# Reading a nanobody interface one substitution at a time

The target is a YkgJ family cysteine cluster protein from Bacteria.

Target sequence: MKELKSTDIFECTMCGKCCQGYGGTYVTETDIQAIAEFIGKSPETVRAEYCQLSGGKPVLAQGEDGKCVFFTNKCSIHPVKPKMCRKWPFLEAVIKDEKNWERMASCCPGCKTDVPIEHVKAVIQALLNGEIKDEG

Starting nanobody sequence: QVQLVESGGGLVQPGGSLRLSCAASGFTLSDRPASWVRQAPGEGFEWVSSIARSGRIYDGDSAKGRFTTSRDDAKNTLYLQMSNLQPEDTGVYYCATYYYDPLGGVESSWGQGTQVTVSS

Modelled complex:
């Protein structure tokens, strides 16, 4: 059998649904620095103009349509997406309850549903263990 | 008026090469980050590569080892040099740029795309 690959179970279609569906997108200092460098602004400007607070912690701001401020027609910061965005859809929750894959696929067209759930779990477990990397 | 025009697409055999161009007008390309994005027939969009405003290159997994993104500031043009093309690379290739408003807004500008077809 060939090596497990993240693309066996997921290919992002840049649809933007995840930009509204997961609660606030927390950003780390490393995330803020990477975004600042990519867009050509200072980290302080990113915090002030592109973030808001949730429980005293920075999250990406939401635009008028309720989607992430960086989502226009596609994610404008795709190469430097926050760590929280990069984990989707390879979540431990799928290992704990395989029905979560179907729930996630109902809102994310990149999640493949024509793959046996045991293969989905195997790929996610390998990614979580660091045995393979997200090939995107 | 901001405009992006892609060119250089065409029909090529598997294993072949193409260089795509994205000519920018109405703004300075190096003042903004830019991306190459593609769409196969009947599929969603796939991010290919980006160049940050700093000039740093980011490659998607489909681009690593095969595609090279560059920018010619004198010609205000973004390039995608593609090699070892395969049928799954077939699609319309777009360039896009983003303006990050000082008040926290974001605007995007896209070209109309150039068709790349890889077929024996």
């Amino acid at each position: 059998m060939k090596e497990l690959k993240s693309t066996d179970i997921f290919e992002c279609t840049m649809c933007g649904k995840c930009c509204q569906g997961y609660g606030g997108t927390y950003v780390t200092e490393t995330d803020i620095q990477a975004i600042a460098e990519f867009i050509g602004k200072s980290p302080e400007t990113v915090r002030a103009e592109y973030c808001q607070l949730s429980g005293g912690k920075p999250v990406l701001a939401q635009g008028e349509d309720g989607k992430c401020v960086f989502f226009t027609n596609k994610c404008s910061i795709h190469p430097v997406k926050p760590k929280m965005c990069r984990k989707w859809p390879f979540l431990e929750a799928v290992i704990k309850d395989e029905k979560n894959w179907e729930r996630m696929a109902s809102c994310c067209p990149g999640c493949k549903t024509d793959v046996p759930i045991e293969h989905v779990k195997a790929v996610i477990q390998a990614l979580l263990n660091g045995e393979i990397k997200d090939e995107g | 008026q901001v405009q992006l025009v892609e060119s250089g697409g065409g029909l090529v055999q598997p294993g072949g090469s193409l260089r795509l161009s994205c000519a920018a007008s109405g703004f300075t390309l190096s003042d903004r980050p830019a991306s190459w994005v593609r769409q196969a027939p009947g599929e969603g969009f796939e991010w290919v590569s980006s160049i940050a405003r700093s000039g740093r290159i980011y490659d998607g997994d489909s681009a690593k080892g095969r595609f090279t993104t560059s920018r010619d500031d004198a010609k205000n043009t973004l390039y995608l040099q593609m090699s070892n093309l395969q049928p799954e690379d077939t699609g319309v290739y777009y360039c896009a740029t983003y303006y990050y408003d000082p008040l926290g807004g974001v605007e995007s500008s896209w070209g109309q795309g150039t068709q790349v077809t890889v077929s024996s």

Every structure and every effect described here was computed from models of the interface; nothing was measured in an experiment.

## 1. Alanine 52 to valine

The starting nanobody is the first working design, and residues are counted sequentially along each chain. Ala52 lies in the binder's CDR2, where its small side chain rests against Phe38, on a helix of the target. The substitution keeps the side chain non-polar but makes it bulkier.

Predicted affinity falls sharply, so the working design keeps Ala52. The model gives no dependable position for the valine, so its new contacts cannot be read. A likely reason is size: the space beside Phe38 may not have room for the extra methyl groups.

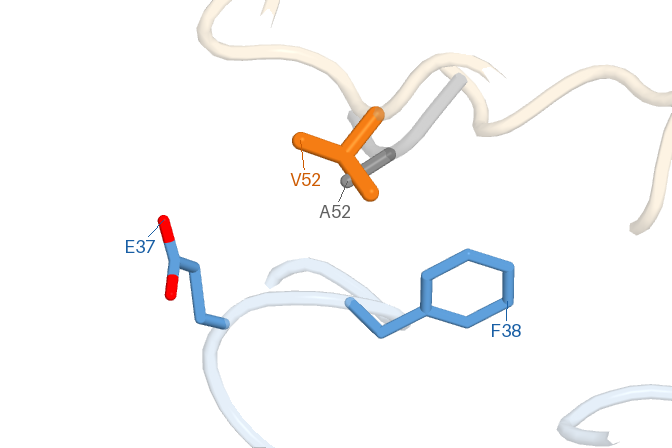
Alanine 52 to valine beside target residues Glu37 and Phe38, with the old side chain in gray, the new one in orange and the target in blue. These views use one predicted model apiece and draw its polar contacts as dashes; the discussion ignores those that don't recur across predictions.

## 2. Serine 50 to tyrosine and glycine 104 to aspartate

This mutant carries two substitutions. Ser50, in CDR2, is a small residue packed between Phe38 and Pro79 of the target. Gly104, in CDR3, has only light contact with the target's Glu49, Tyr50 and Val69.

The pair is predicted to destabilize the complex, and the working design is unchanged. Neither new side chain is placed reliably. Tyrosine is far larger than serine, and aspartate brings a negative charge close to the target's Glu49. Either could be to blame, and this mutant cannot separate them.

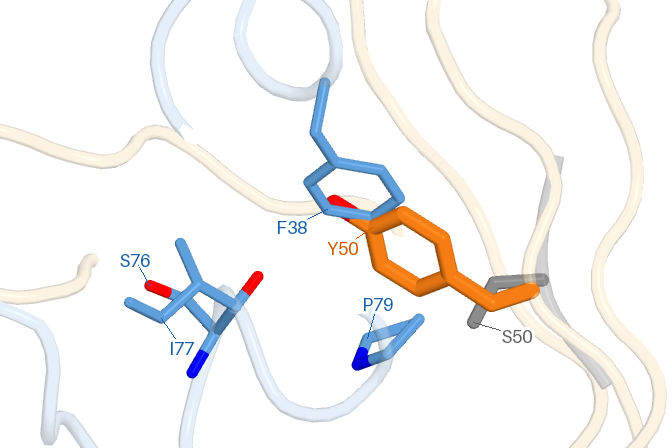
Serine 50 to tyrosine, laid onto the earlier pose, near target residues Phe38, Ser76, Ile77 and Pro79.

## 3. Tyrosine 100 to threonine and valine 106 to phenylalanine

Both positions are in CDR3. The ring of Tyr100 packs against the target's Ile39, Phe70 and Ser76, and its side chain hydrogen-bonds to the backbone of Ser76. Its own backbone also bonds to Lys41. Val106 packs on Phe70 and Thr72, in a loop of the target.

The predicted effect is strongly negative, and both original residues stay. The new contacts are too uncertain to describe. Threonine has no aromatic ring and much less surface to offer Ile39 and Phe70, which probably matters, though the larger residue at 106 may contribute too.

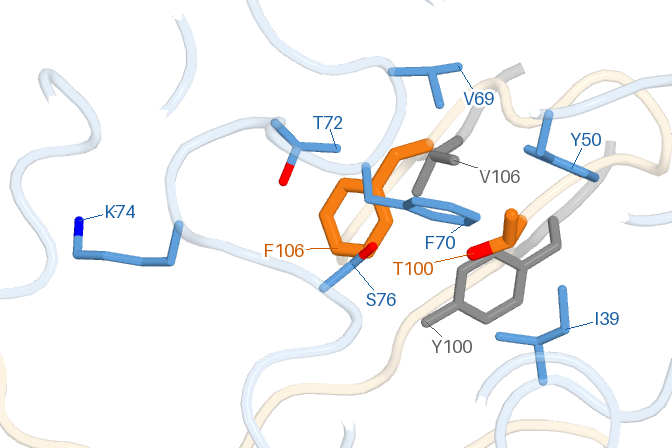
Tyrosine 100 to threonine and valine 106 to phenylalanine, laid onto the earlier pose, near target residues Ile39, Phe70, Thr72 and Ser76.

## 4. Tyrosine 98 to glutamine

Tyr98 is another CDR3 aromatic. In the working design it packs against Ser76, in a loop of the target. Glutamine is also polar, but it is flexible and has no ring.

This mutant is predicted to bind much more weakly, and Tyr98 is retained. Where the glutamine settles is unclear in the model. The loss of a flat, rigid aromatic surface against Ser76 is a plausible cause.

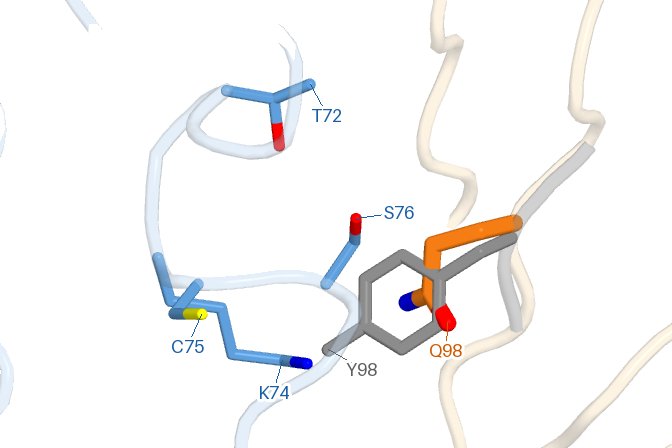
Tyrosine 98 to glutamine near target residues Thr72, Lys74, Cys75 and Ser76.

## 5. Valine 106 to asparagine

Here Val106 is changed by itself. Its non-polar side chain sits against the target's Phe70 and Thr72, and asparagine replaces it with a polar amide of moderate size.

Predicted affinity drops by a large margin, leaving Val106 in the working design. The asparagine has no trustworthy placement. Polarity is the likely problem: an amide gains little from lying against the ring of Phe70, and it gives up water contacts to be there.

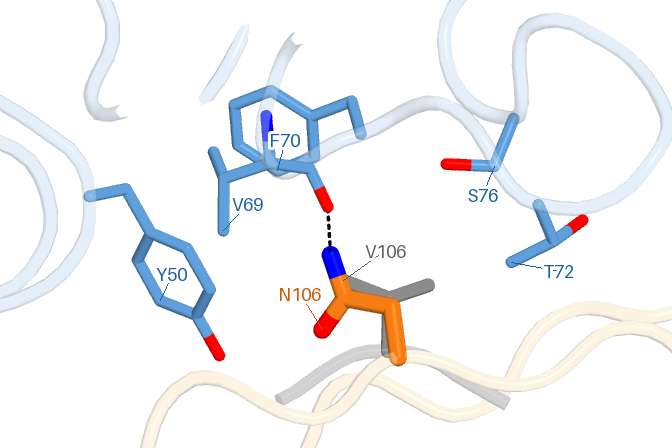
Valine 106 to asparagine near target residues Tyr50, Val69, Phe70, Thr72 and Ser76.

## 6. Serine 108 to alanine

Ser108 is near the end of CDR3, and its hydroxyl group hydrogen-bonds to Thr72 of the target. Alanine is almost the same size but lacks the hydroxyl, so this mutant probes the bond fairly directly.

The substitution is predicted to destabilize the complex, and the serine remains. The pose of the mutant is not firm enough to list contacts. Still, an alanine side chain cannot form a hydrogen bond, so losing the link to Thr72 is the simplest explanation.

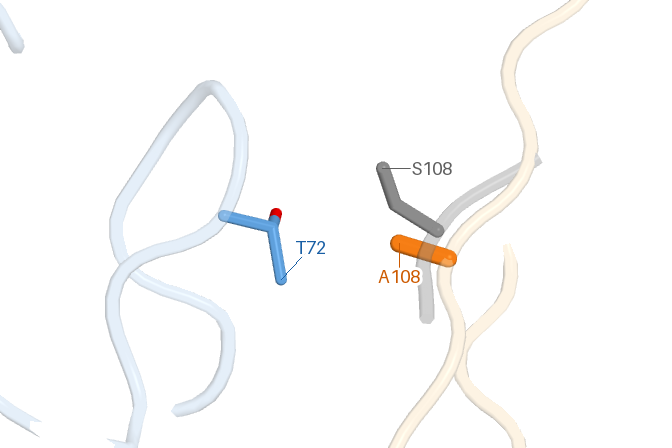
Serine 108 to alanine, laid onto the earlier pose, near target residue Thr72.

## 7. Tyrosine 100 to aspartate

Tyr100 now changes alone. As before, it contributes a ring packed on the target's Ile39, Phe70 and Ser76, a side-chain hydrogen bond to the backbone of Ser76, and a backbone bond to Lys41. Aspartate is short and negatively charged.

The computed effect is large and negative, so the working design stays as it was. No reliable pose shows what the aspartate touches. A small charged group is a poor substitute for an aromatic ring against Ile39 and Phe70, which probably accounts for much of the loss.

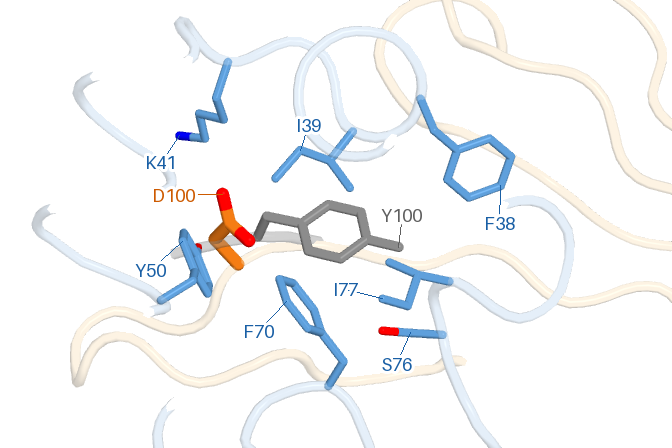
Tyrosine 100 to aspartate, laid onto the earlier pose, near target residues Ile39, Lys41, Phe70 and Ser76.

## 8. Tyrosine 100 to threonine and glycine 104 to asparagine

Threonine returns at position 100, this time paired with asparagine in place of Gly104. Tyr100 has the extensive contacts already described, whereas Gly104 only brushes the target's Glu49, Tyr50 and Val69.

Together the two substitutions are expected to weaken binding greatly, and neither is adopted. Both new side chains lack a settled position. Losing the ring at 100 again looks like the likelier cause, because Gly104 had little contact to lose, but the mutant does not prove it.

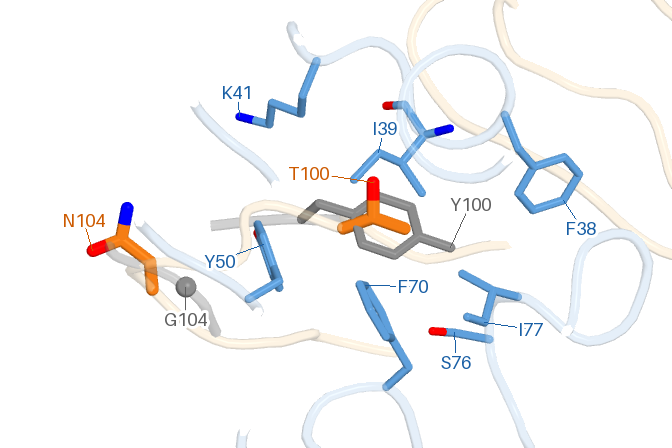
Tyrosine 100 to threonine and glycine 104 to asparagine, laid onto the earlier pose, near target residues Ile39, Tyr50, Phe70 and Ser76.

## 9. Arginine 56 to glutamate and aspartate 101 to glutamate

Arg56, in CDR2, forms a salt bridge with Glu37 on a helix of the target. Asp101, in CDR3, reaches the target's Tyr50 through a hydrogen bond from its backbone. The first substitution reverses a charge, while the second keeps the charge and lengthens the side chain.

Predicted affinity falls, and the working design keeps both residues. The new contacts are not resolved with confidence. Glutamate 56 would set a negative charge near the negative Glu37, a likely source of repulsion, though the share owed to position 101 is unknown.

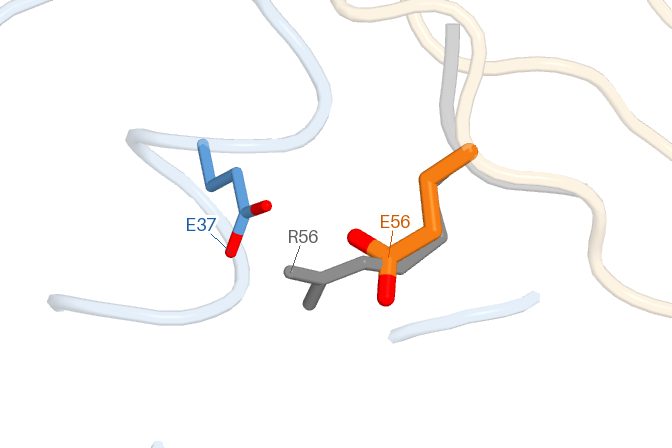
Arginine 56 to glutamate, laid onto the earlier pose, near target residue Glu37.

## 10. Arginine 53 to histidine

Arg53 is in CDR2. Its backbone pairs by hydrogen bond with the backbone of the target's Phe38, and its side chain packs on Gly40. Histidine is shorter and carries an aromatic ring.

Predicted affinity rises, and the mutant becomes the working design, with His53 carried forward. The backbone pairing to Phe38 survives, and the histidine packs on Ile39 as well as Gly40. Nearby, the binder's Val37 gains contact with the target's Met14 while Trp47 loses it. The ring probably suits the non-polar surface of Ile39 better than arginine's long charged chain.

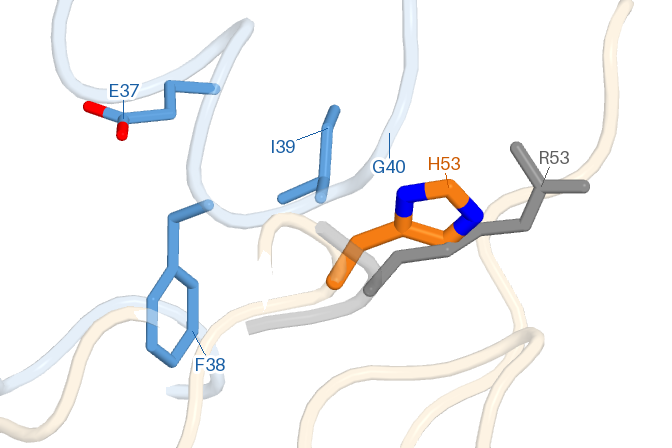
Arginine 53 to histidine near target residues Glu37, Phe38, Ile39 and Gly40.

## 11. Serine 50 to tyrosine

This substitution was seen earlier alongside a change at 104; now it stands alone, in the design with His53. Ser50 still packs on the target's Phe38 and Pro79.

The mutant is predicted to bind far less well, and Ser50 stays. The tyrosine cannot be placed with any certainty. Tested by itself, the change is harmful in the model, and the likely reason is bulk: a large ring has to fit where a small side chain sat between Phe38 and Pro79.

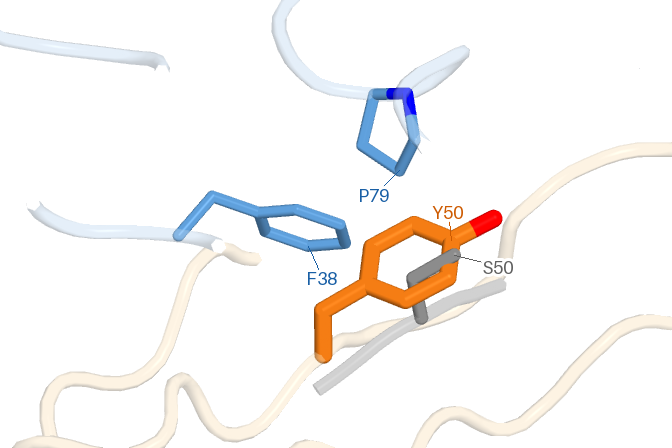
Serine 50 to tyrosine near target residues Phe38 and Pro79.

## 12. Leucine 103 to arginine and glycine 105 to arginine

Two neighbouring CDR3 positions change together. Leu103 makes only faint contact with the target's Glu49, and Gly105 offers a backbone hydrogen bond to Tyr50. Both become long and positively charged.

The pair is predicted to stabilize the complex, and both arginines enter the working design. Yet the direct contacts do not explain the gain: Arg103 holds no steady contact, and Arg105 touches Tyr50 only lightly. Elsewhere, Trp47 packs on Met14 again, and the backbone of Tyr100 now bonds to Tyr50. Positive charge near the acidic Glu49 may help from a distance, but the two arginines cannot be credited separately.

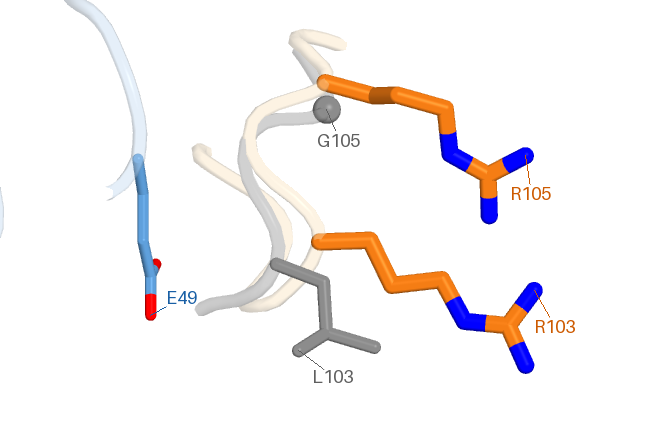
Leucine 103 to arginine and glycine 105 to arginine near target residue Glu49.

## 13. Valine 106 to glutamate

Val106 again packs on the target's Phe70 and Thr72. Glutamate is longer and negatively charged.

The predicted effect is negative and large, so valine is kept. Here the new contacts are visible: Glu106 packs on Phe70 and Ser76 and hydrogen-bonds to both the backbone and the side chain of Thr72. Meanwhile the backbone bond from Tyr100 to Lys41, the packing of Ser108 on Thr72 and a bond from Trp110 to Asn73 all disappear. New hydrogen bonds evidently do not make up for the change, perhaps because burying a charge against Phe70 is costly.

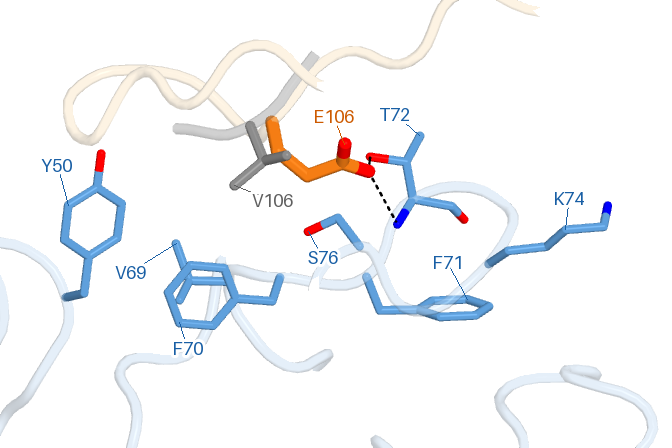
Valine 106 to glutamate near target residues Phe70, Thr72, Lys74 and Ser76.

## 14. Serine 108 to threonine

In the current working design, Ser108 both hydrogen-bonds to and packs on the target's Thr72. Threonine keeps the hydroxyl and adds a methyl group.

Predicted affinity is essentially unchanged, and the working design keeps serine. Thr108 retains the hydrogen bond to Thr72, though the packing contact is no longer seen. The preserved hydroxyl is the likely reason the swap is tolerated.

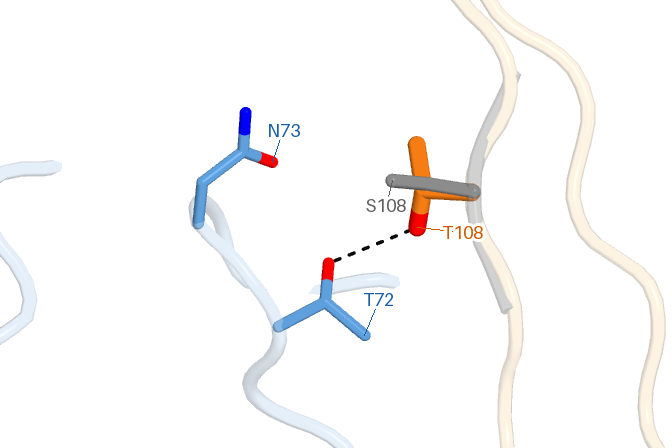
Serine 108 to threonine near target residues Thr72 and Asn73.

## 15. Tyrosine 100 to phenylalanine and serine 108 to arginine

Phenylalanine keeps the ring of Tyr100 but removes its hydroxyl, which bonds to the backbone of the target's Ser76. Arginine replaces the small Ser108, which bonds to and packs on Thr72.

This mutant is predicted to destabilize the complex strongly, and neither change is kept. Phe100 still packs on Ile39, Phe70 and Ser76, and adds Tyr50 and Ile77, but the bond to Ser76 and the backbone bond to Tyr50 are gone. Arg108 bonds only to the backbone of Thr72, and Trp110 loses its bond to Asn73. The missing hydroxyl at 100 may matter, but the arginine could be equally responsible.

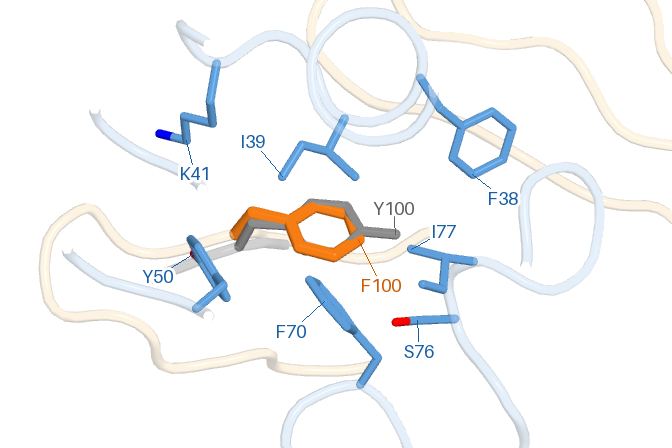
Tyrosine 100 to phenylalanine near target residues Ile39, Lys41, Tyr50, Phe70 and Ser76.

## 16. Serine 50 to tyrosine

The same substitution is tried once more, now with the arginines at 103 and 105 in place. Ser50 has kept its packing on the target's Phe38 and Pro79.

Predicted affinity again falls steeply, and serine remains. The tyrosine still has no well-defined pose. The changed surroundings have not made room for it, which fits the idea that the site is too tight for a large ring.

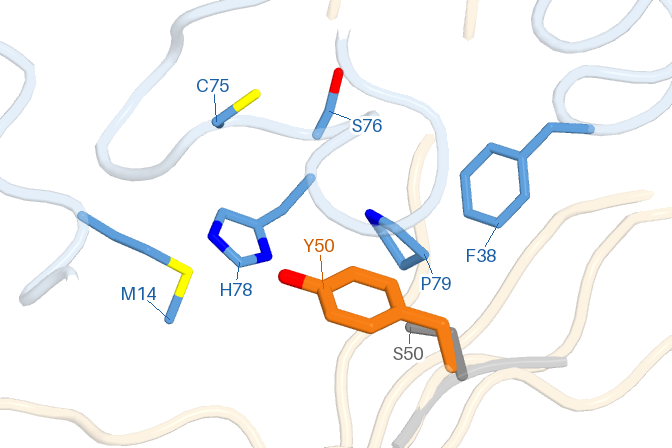
Serine 50 to tyrosine near target residues Met14, Phe38, Ser76, His78 and Pro79.

## 17. Tyrosine 98 to histidine

Tyr98 packs on the target's Ser76. Histidine is smaller and more polar, but unlike the glutamine tried earlier it keeps an aromatic ring.

The predicted effect is positive, and His98 joins the working design. It packs on Ser76 just as tyrosine did, so the listed contacts do not show where the gain comes from. Set beside the glutamine result, they suggest that a ring is useful here and that a smaller one is enough.

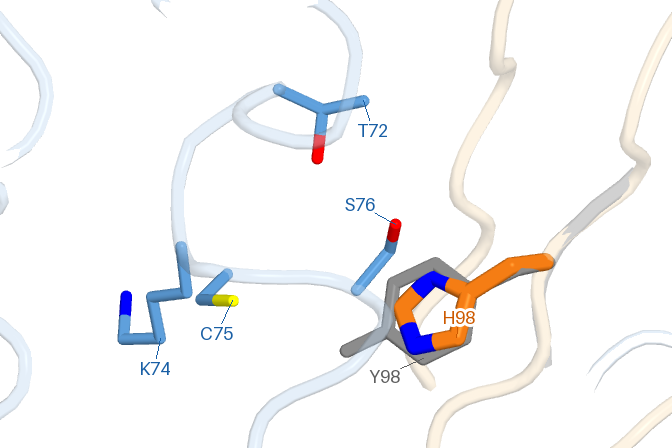
Tyrosine 98 to histidine near target residues Thr72, Lys74, Cys75 and Ser76.

## 18. Serine 50 to aspartate and arginine 56 to lysine

Both positions are in CDR2. Ser50 packs on the target's Phe38 and Pro79, and Arg56 holds its salt bridge with Glu37. Aspartate adds a negative charge at 50, while lysine preserves the positive charge at 56.

The double mutant is predicted to bind much less tightly, and the working design stands. Neither side chain has a dependable position. A charge set against Phe38 and Pro79 is a likely penalty, but the lysine may also contribute.

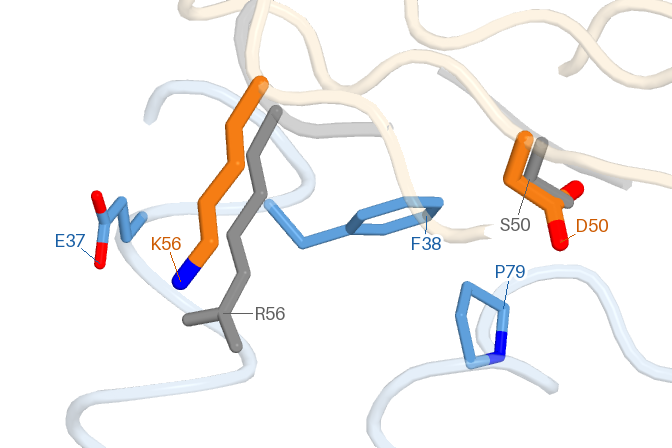
Serine 50 to aspartate and arginine 56 to lysine near target residues Glu37, Phe38 and Pro79.

## The final design

The best design combines histidine 53, histidine 98, arginine 103 and arginine 105. Its predicted affinity is far above that of the starting nanobody, and its modelled interface carries moderate confidence.

Final sequence: QVQLVESGGGLVQPGGSLRLSCAASGFTLSDRPASWVRQAPGEGFEWVSSIAHSGRIYDGDSAKGRFTTSRDDAKNTLYLQMSNLQPEDTGVYYCATHYYDPRGRVESSWGQGTQVTVSS

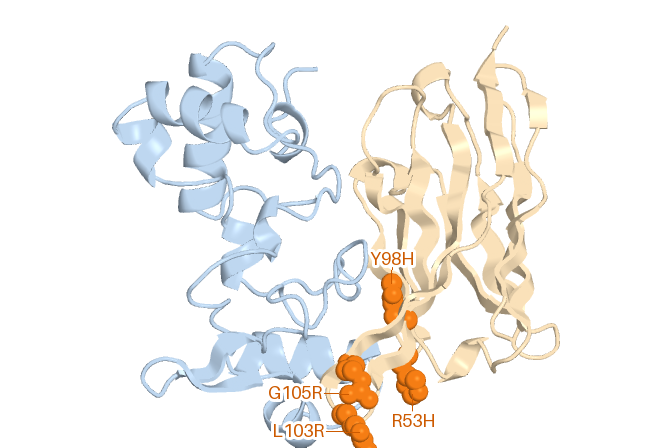
The whole final complex, with the target in pale blue, the binder in pale orange and the changed side chains as orange spheres.

## What this target wants from a binder

The predictions favor a close-fitting CDR2 against the target's Phe38 and Pro79. Position 50 should stay small and uncharged, since tyrosine fails there even alone, and position 52 should be no larger than alanine. At 53, a histidine that reaches Ile39 and Gly40 is preferred to arginine. At 56, arginine pairs with the target's Glu37; a negative charge there looks unwise, and lysine remains unresolved.

In CDR3, position 100 carries much of the interface. It appears to need a large aromatic side chain, and tyrosine's hydroxyl may add to that, although phenylalanine was never tested alone. Position 98 favors a ring, with histidine ahead of tyrosine and glutamine well behind. Position 106 calls for a modest non-polar side chain against Phe70: asparagine and glutamate both fail alone, while phenylalanine was seen only beside another change. Position 108 needs a small side chain with a hydroxyl for Thr72, and serine and threonine serve about equally.

Around 103 and 105, positive charge is favored near the target's acidic Glu49, though only as a pair and without a clear contact to explain it. Above all, the predictions advise against bulk beside Phe38, and against polar or charged groups pressed on Phe70, even when they form new hydrogen bonds.